Side-chain changes in a minibinder directed at a LytTr domain

The target is a LytTr DNA-binding domain protein from Thomasclavelia.

Target sequence: MKLICNEKHRQKLETFFARYQELDIILVEQGIEYAGLYYTFTLNNLKSVESDLNEMLERYLIGYLAEKIHRINYQDIVYIEGFSKEAYLNTQTCQYLCHYKLYELEQLLDKYSFIRINRSIIVNINYIEYMLPELNSRYTLYMQNGIMLVLTRSYLKKFKERLEIR

Starting binder sequence: NKELEKEVKKLKKKSIKAHRKYRKYTRDTDDGEGFDEAEFDRLGAEASKRYHKYQEALQKLKQ

Here is the predicted structure of the unmutated complex.
């Protein structure tokens, strides 16, 4: 993190933002000119800024596409698919390479709205529109973006427990 | 730029087909019976390869 501020406020602001130092973000105090992409703040909105930074710190993954690095918010991820021993974050528009393995993402995202539904797919529960039973204890999950994903037998018990389906 | 549009459509179809094969294999071997890790990796690598080829062509079309 880079902090651009009035120097008389620097020590207080550095203490306040100490836990966000690993975020790749530029904070600029209102009234200071800065060229480029940055996040503006005032001494009066520090709680709001902290809330936004907490969301950034705890609710995104780094995704790679065409040599570009993107911050992919959890809420924008429809599903994650593992292939070629790599994981791919699927938004409504793009697929991004994620350097975590699928099993690492499963562990990281377990406390959020994500669950593994088969050997290769973690789904965001918030994007499931409805589901229908199929043969062999499978379910087809109909996603809000029109994609269909398959919940397989080996993953059904944990899925039903997470969604409290009887 | 009809030639590039035709190539993009062709690559998209190949990508979808490769993904369907990979996902079918994961469904059919869910319980581990008949699961071959090398085949799983091969199908996944093919799906990845076809997707990247499609995306490369799609980016050229948008330029």
């Amino acid at each position: 993190m880079k902090l651009i501020c009035n120097e008389k406020h620097r020590q207080k602001l550095e203490t306040f933002f100490a836990r966000y130092q690993e975020l790749d973000i530029i904070l600029v105090e209102q009234g200071i000119e800065y060229a480029g992409l940055y996040y503006t703040f005032t001494l009066n909105n520090l709680k709001s800024v902290e809330s936004d930074l907490n969301e950034m710190l705890e609710r995104y993954l780094i995704g790679y596409l065409a040599e570009k690095i993107h911050r992919i918010n959890y809420q924008d991820i429809v599903y994650i698919e593992g292939f070629s021993k790599e994981a791919y974050l699927n938004t409504q528009t793009c697929q991004y390479l994620c350097h975590y393995k699928l099993y690492e993402l499963e562990q990281l995202l377990d406390k959020y709205s994500f669950i593994r539904i088969n050997r290769s797919i973690i789904v965001n529960i918030n994007y499931i529109e409805y589901m229908l039973p199929e043969l062999n204890s499978r379910y087809t999950l109909y996603m809000q973006n029109g994609i269909m994903l398959v919940l397989t037998r080996s993953y059904l018990k944990k899925f039903k427990e997470r969604l409290e389906i009887r | 730029n009809k030639e590039l549009e035709k190539e993009v459509k062709k690559l998209k179809k190949k990508s979808i087909k490769a993904h369907r094969k990979y996902r079918k294999y994961t469904r059919d071997t869910d319980d581990g019976e008949g699961f071959d890790e090398a085949e799983f990796d091969r199908l996944g690598a093919e799906a990845s390869k076809r997707y990247h080829k499609y995306q490369e062509a799609l980016q050229k079309l948008k330029q």

All structures here are modeled, and every statement about binding is a prediction drawn from them, not a measurement.

The first variant, p.Gly44Ala, is predicted to bind about as tightly as the starting binder. Gly44, in the binder's second helix, only grazes target Phe83 and Ser84, whereas the added methyl group packs against both. Meanwhile, binder Ser48 loses its contact with Phe83, and binder Asp30 loses a backbone hydrogen bond to target Ser154. Gains and losses may cancel. The starting binder remains the parent sequence, against which the next variant is compared.

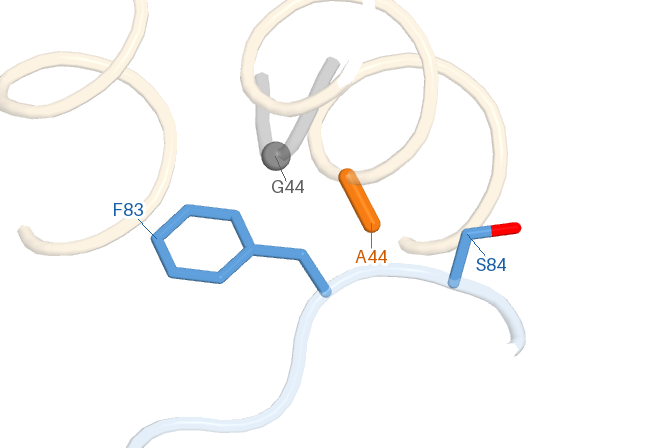
The p.Gly44Ala change beside target Phe83 and Ser84, with the old side chain in gray, the new one in orange and target residues in blue. Each close-up shows one of several predicted models, with close polar atoms joined by dashes; only those that persist from model to model count as bonds in the text.

The pair p.Thr26Ile/p.Ser48Ala is computed to be strongly favorable. In the first helix, Thr26 scarcely reaches target Arg119 and Ser120, but the larger isoleucine packs against target Asn118 and Arg119. In the second helix, Ala48 keeps the contact that serine made with target Phe83. Better nonpolar packing and good helix propensity could both contribute, although neither change is tested alone. Hydrogen bonds from binder Arg23 to target Tyr79 and from the binder Thr29 backbone to Arg119 are lost. This variant becomes the parent sequence.

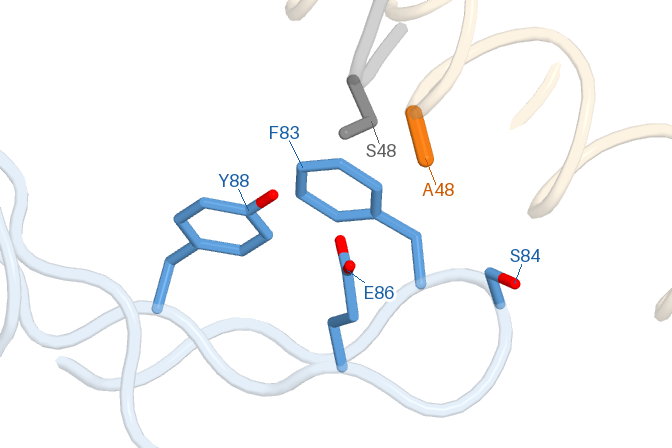
The p.Ser48Ala change with target Phe83, Ser84, Glu86 and Tyr88.

With p.Arg23Gly, the binder is predicted to bind much more weakly. Arg23 extends from the first helix to form a salt bridge with target Glu81, and without it the model finds no reliable placement for the binder. Glycine removes the positive charge and also tends to destabilize helices, so either effect may be responsible. Arginine is retained.

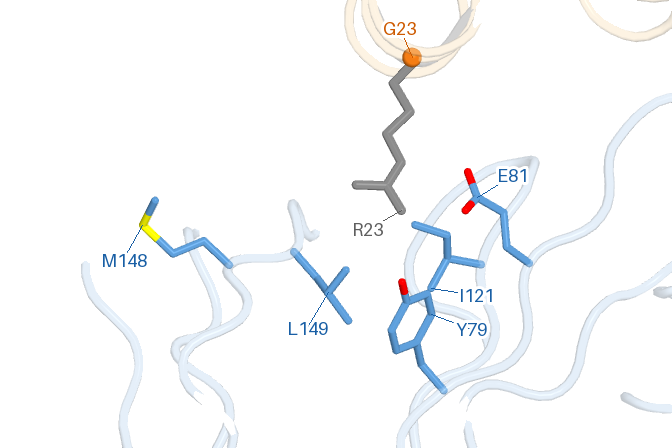
The p.Arg23Gly variant laid onto the parent's pose, near target Tyr79, Glu81 and Ile121.

The variant p.Tyr22Ala/p.Ala47Pro is computed to be highly unfavorable. Tyr22, in the first helix, hydrogen-bonds to the backbone of target Gly82 and packs against Gly82, Phe83 and Ser120. Alanine keeps only the Phe83 contact. Pro47 packs on Phe83, which Ala47 hardly reached, but proline lacks the amide hydrogen needed within a helix and may distort the second one. The binder shifts, gaining contacts through Arg23 and Asp31 while its His19 stops packing on target Glu81. Either change could be at fault, and neither is kept.

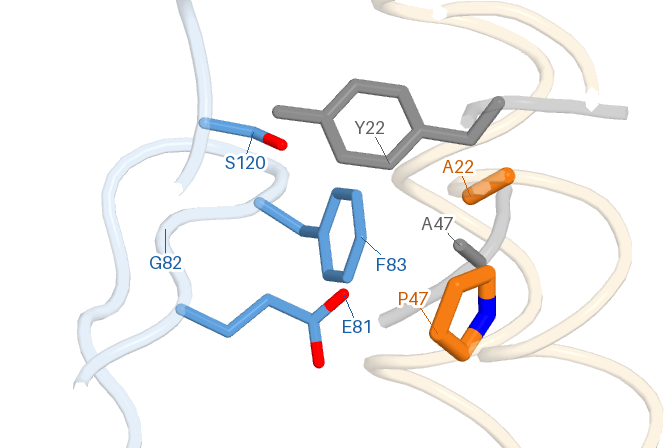
The p.Tyr22Ala/p.Ala47Pro changes with target Glu81, Gly82, Phe83 and Ser120.

Next comes p.Ala48Lys/p.Gln59Ala, which is predicted to bind more tightly. Where Ala48 rested on target Phe83, the long lysine forms a salt bridge with target Glu86 and packs on Tyr88. Position 59, near the end of the second helix, has no lasting target contact before or after. The charge pair is thus the likelier explanation, though it is not isolated. Binder Ile26 also gains contact with target Ser120, while binder Tyr51 and His52 lose theirs with Tyr88. Both changes enter the parent sequence.

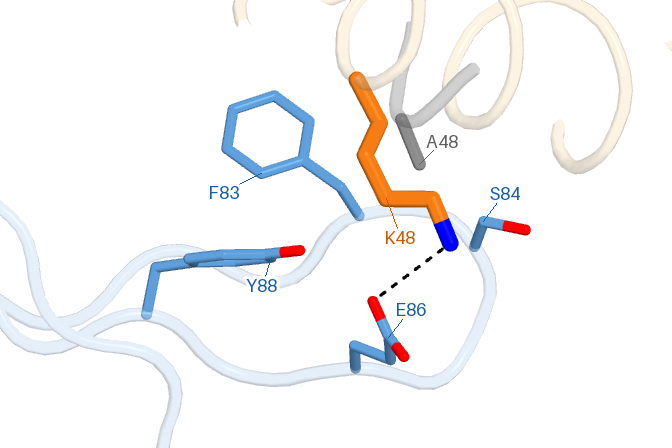
The p.Ala48Lys change with target Phe83, Ser84, Glu86 and Tyr88.

For p.His19Trp/p.Ile26Tyr, predicted binding is far weaker. In the parent's first helix, His19 hydrogen-bonds to target Glu81 and packs on Glu81 and Phe83, while Ile26 lies against target Asn118, Arg119 and Ser120. The variant has no dependable modeled position. Larger aromatic groups may crowd these occupied sites, but their separate effects are unknown. The parent sequence stands.

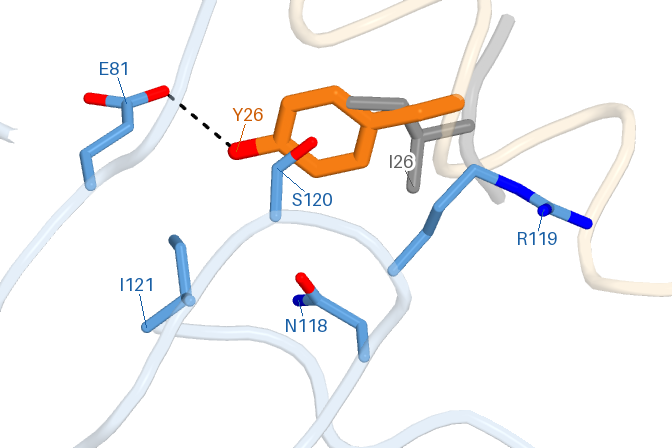
The p.Ile26Tyr change with target Asn118, Arg119, Ser120 and Ile121.

The combination p.Tyr22Met/p.Asp30Glu is computed to be roughly neutral. Methionine keeps the contact with target Phe83 but loses tyrosine's bond to Gly82 and its packing on Ser120. Asp30, in the loop between the helices, hydrogen-bonds with target Thr152, Arg153 and Ser154. The longer glutamate keeps Thr152 but otherwise turns to target Asn118, Arg119 and Arg138. As the binder shifts, its Asp31 takes over bonds to Arg153 and Ser154. This rearrangement may compensate for the lost contacts, but the variant is not adopted.

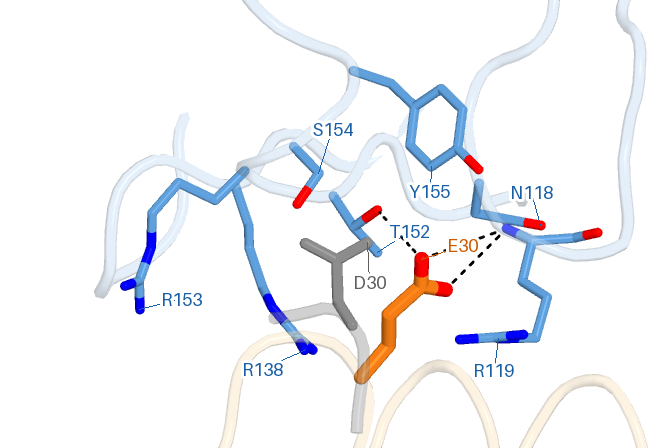
The p.Asp30Glu change with target Asn118, Arg119, Arg138, Thr152, Arg153 and Ser154.

The variant p.Tyr22Trp/p.Arg23Phe is predicted to bind much more weakly. It removes both the hydroxyl that bonds to target Gly82 and the charge that pairs with target Glu81, and the model cannot place it with confidence. The result agrees with the earlier loss of Arg23, although the bulk of tryptophan may add to the damage. Both changes are discarded.

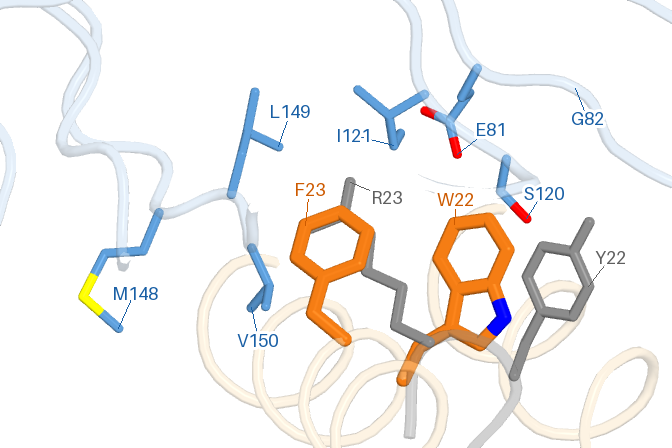
The p.Tyr22Trp/p.Arg23Phe changes with target Glu81, Gly82, Ser120 and Ile121.

Predicted binding is essentially unchanged by p.Asp31Ser. Both aspartate and serine at this loop position merely brush target Ser154, which suggests that the side chain contributes little in this parent. Asp31 stays.

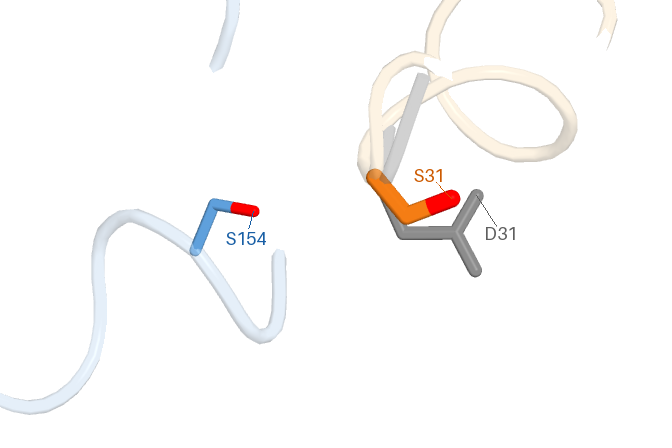
The p.Asp31Ser change beside target Ser154.

The pair p.Arg23Val/p.Lys48His is computed to be strongly unfavorable. The parent's salt bridges to target Glu81 and Glu86 depend on these long, basic side chains. Valine is short and nonpolar, and histidine is shorter than lysine and mostly uncharged at neutral pH. No reliable complex emerges. Because losing Arg23 was already very costly on its own, the result says little about His48. The parent sequence is retained.

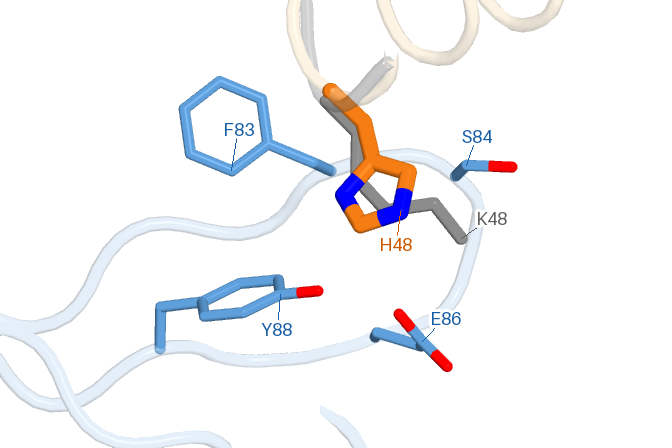
The p.Lys48His change, with the variant laid onto the parent's pose, near target Phe83, Ser84, Glu86 and Tyr88.

A binder carrying p.Tyr51Leu is predicted to bind more weakly. Tyr51, in the second helix, packs against target Gln95. Leucine packs on target Tyr88 instead, and binder Lys48 loses its own contact with that ring. The shorter side chain apparently falls short of Gln95 and may compete with its neighbor, so tyrosine is kept.

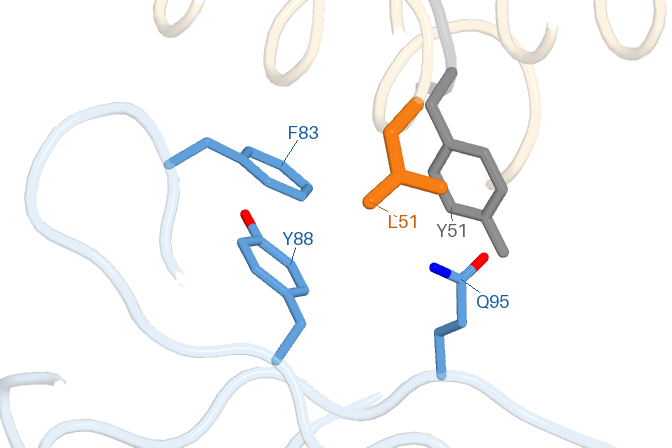
The p.Tyr51Leu change with target Phe83, Tyr88 and Gln95.

The variant p.Arg27Leu/p.Asp31Asn is predicted to bind about as well as the parent sequence. Arg27, late in the first helix, packs on target Arg138 and Val150, placing its positive charge near that of Arg138. Leucine removes the like-charge pairing and keeps both the Val150 contact and the backbone hydrogen bond to Arg138, but no longer packs on Arg138. Relief of repulsion may be offset by lost packing. Asn31, like aspartate, only skims target Ser154. Neither change is carried forward.

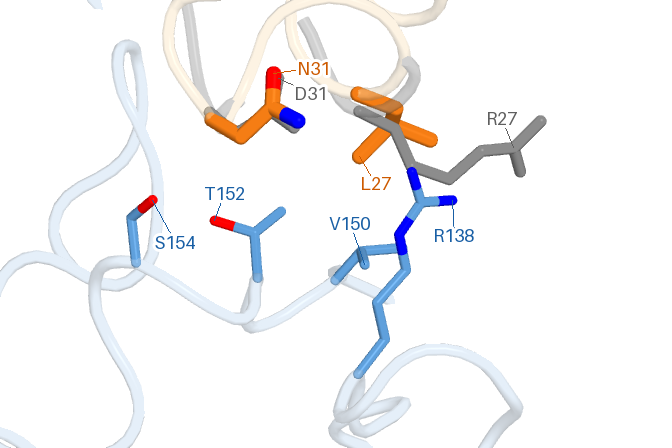
The p.Arg27Leu/p.Asp31Asn changes with target Arg138, Val150, Thr152 and Ser154.

The change p.Asp28Tyr is computed to be unfavorable. Asp28, at the end of the first helix, makes little contact with target Arg138, whereas tyrosine packs against it. Binder Arg27 also gains a salt bridge with target Glu134, and the loop adds contacts. However, binder His19 loses its packing on target Phe83, and Ile26 loses its packing on target Arg119 and Ser120. Removing a negative charge near Arg138 may also cost something, but the contacts do not settle the cause. Aspartate is retained.

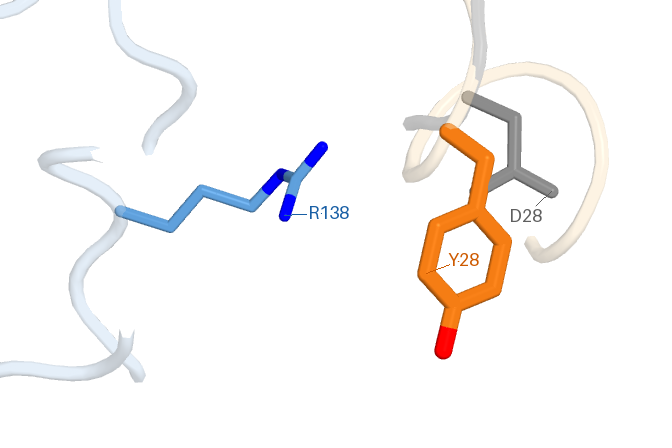
The p.Asp28Tyr change beside target Arg138.

With p.Asp30Phe/p.Lys48Gln, binding is predicted to be far weaker. The phenylalanine side chain cannot reproduce the loop's hydrogen bonds to target Thr152, Arg153 and Ser154, and neutral glutamine cannot form a salt bridge with target Glu86. The model gives no trustworthy arrangement, and the loss cannot be assigned to either change alone. The parent sequence is unaltered.

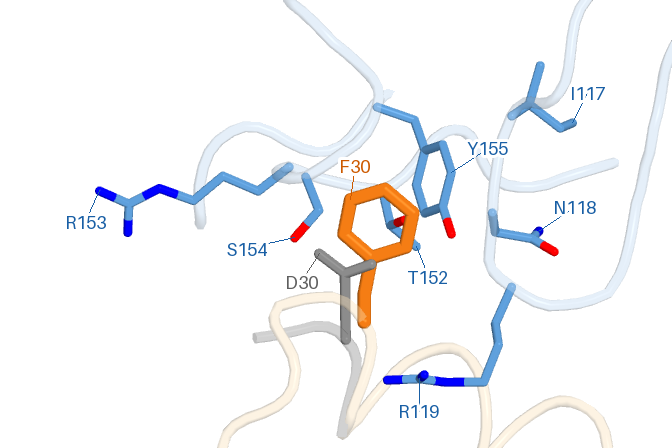
The p.Asp30Phe change, with the variant laid onto the parent's pose, near target Arg119, Thr152, Arg153 and Ser154.

The variant p.Asp30Asn is predicted to bind more tightly. Aspartate bonded with target Thr152, Arg153 and Ser154. Asparagine hydrogen-bonds to the backbones of target Asn136 and Arg153 and packs on Arg138, Thr152 and Arg153. Its amide can donate as well as accept hydrogen bonds, which plausibly suits exposed backbone. Binder Asp31 now bonds to Thr152 and Ser154, and binder Arg27 pairs with target Glu134. These gains seem to outweigh the loss of binder Ile26 and Thr29 contacts with target Arg119, and of Ile26 with Ser120. This variant becomes the parent sequence.

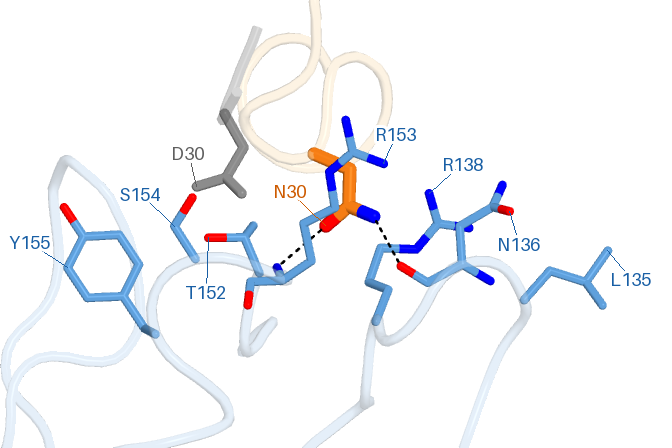
The p.Asp30Asn change with target Asn136, Arg138, Thr152, Arg153 and Ser154.

The change p.Tyr22His is computed to be unfavorable. Histidine still packs on target Phe83, but lacks tyrosine's bond to the Gly82 backbone and its contact with Ser120. Binder His19 also loses its hold on target Glu81, and new contacts from binder Gln55 and Ala59 to target Ala66 apparently do not compensate. Tyrosine's reach seems useful, although the neutral variant with Met22 and Glu30 suggests that it is not indispensable. Tyr22 is kept.

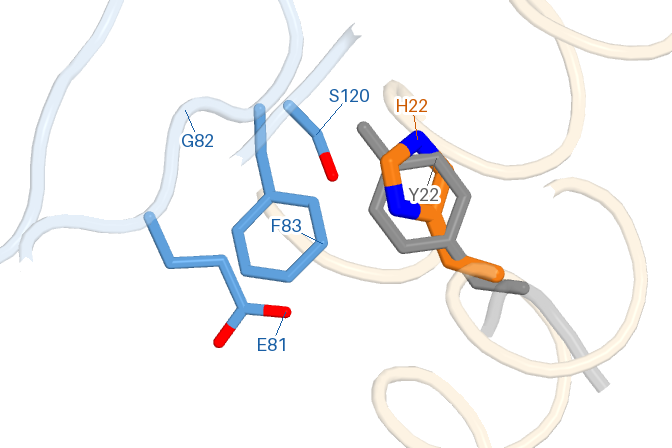
The p.Tyr22His change with target Glu81, Gly82, Phe83 and Ser120.

For p.Lys12Phe, predicted binding stays about the same. Neither side chain at this position in the first helix makes a persistent target contact, so the aromatic ring has no evident partner. The change is not kept.

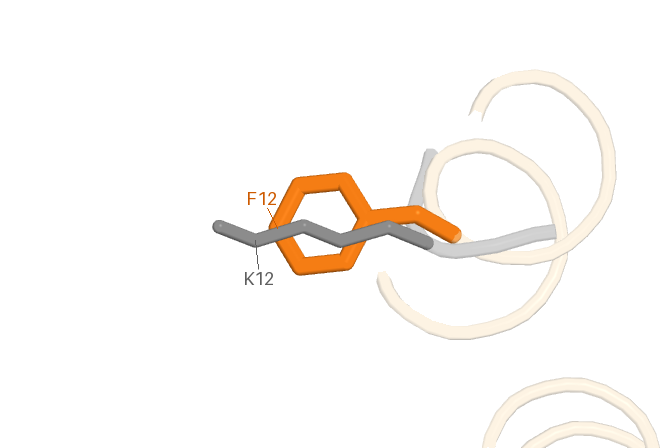
The p.Lys12Phe change, with no target residue close enough to be drawn.

The best design overall is p.Thr26Ile/p.Asp30Asn/p.Ser48Lys/p.Gln59Ala, numbered against the starting binder. It has a confidently modeled interface and is predicted to bind much more tightly than that starting binder.

Final binder sequence: NKELEKEVKKLKKKSIKAHRKYRKYIRDTNDGEGFDEAEFDRLGAEAKKRYHKYQEALAKLKQ

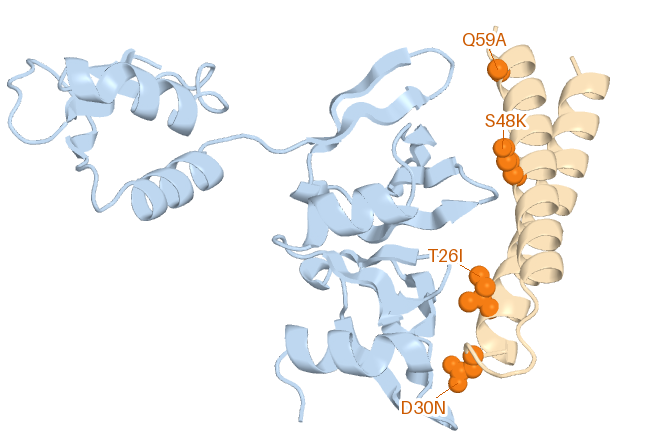
The whole final complex, with the target in pale blue, the binder in pale orange and side chains that differ from the start as orange spheres.

The predictions favor long, basic side chains opposite the target's acidic strand residues. The clearest case is binder Arg23 at target Glu81, since every variant lacking it is computed to be strongly unfavorable. Binder Lys48 at target Glu86 is also favored, though it is never changed alone. Around target Gly82 and Phe83, the models favor Tyr22, which combines ring packing with a backbone hydrogen bond, alongside His19. Binder Tyr51 is preferred to leucine at target Tyr88 and Gln95.

At the turn between the helices, the predictions favor a moderately sized nonpolar residue, Ile26, against target Asn118, and a short polar amide, Asn30, against the target backbone at Asn136 and Arg153. In the final model, binder Asp31 bonds to target Thr152 and Ser154, while binder Phe35, Glu37 and Phe40 contact target Arg119, although their importance in that model is untested. Changes at binder positions 12 and 44 offer no computed gain. The predictions argue against removing Arg23, shortening Tyr51, or placing histidine at 22 or tyrosine at 28. On the weaker evidence of paired changes, they also disfavor proline within the second helix and added aromatic bulk at positions 19, 22, 26 and 30.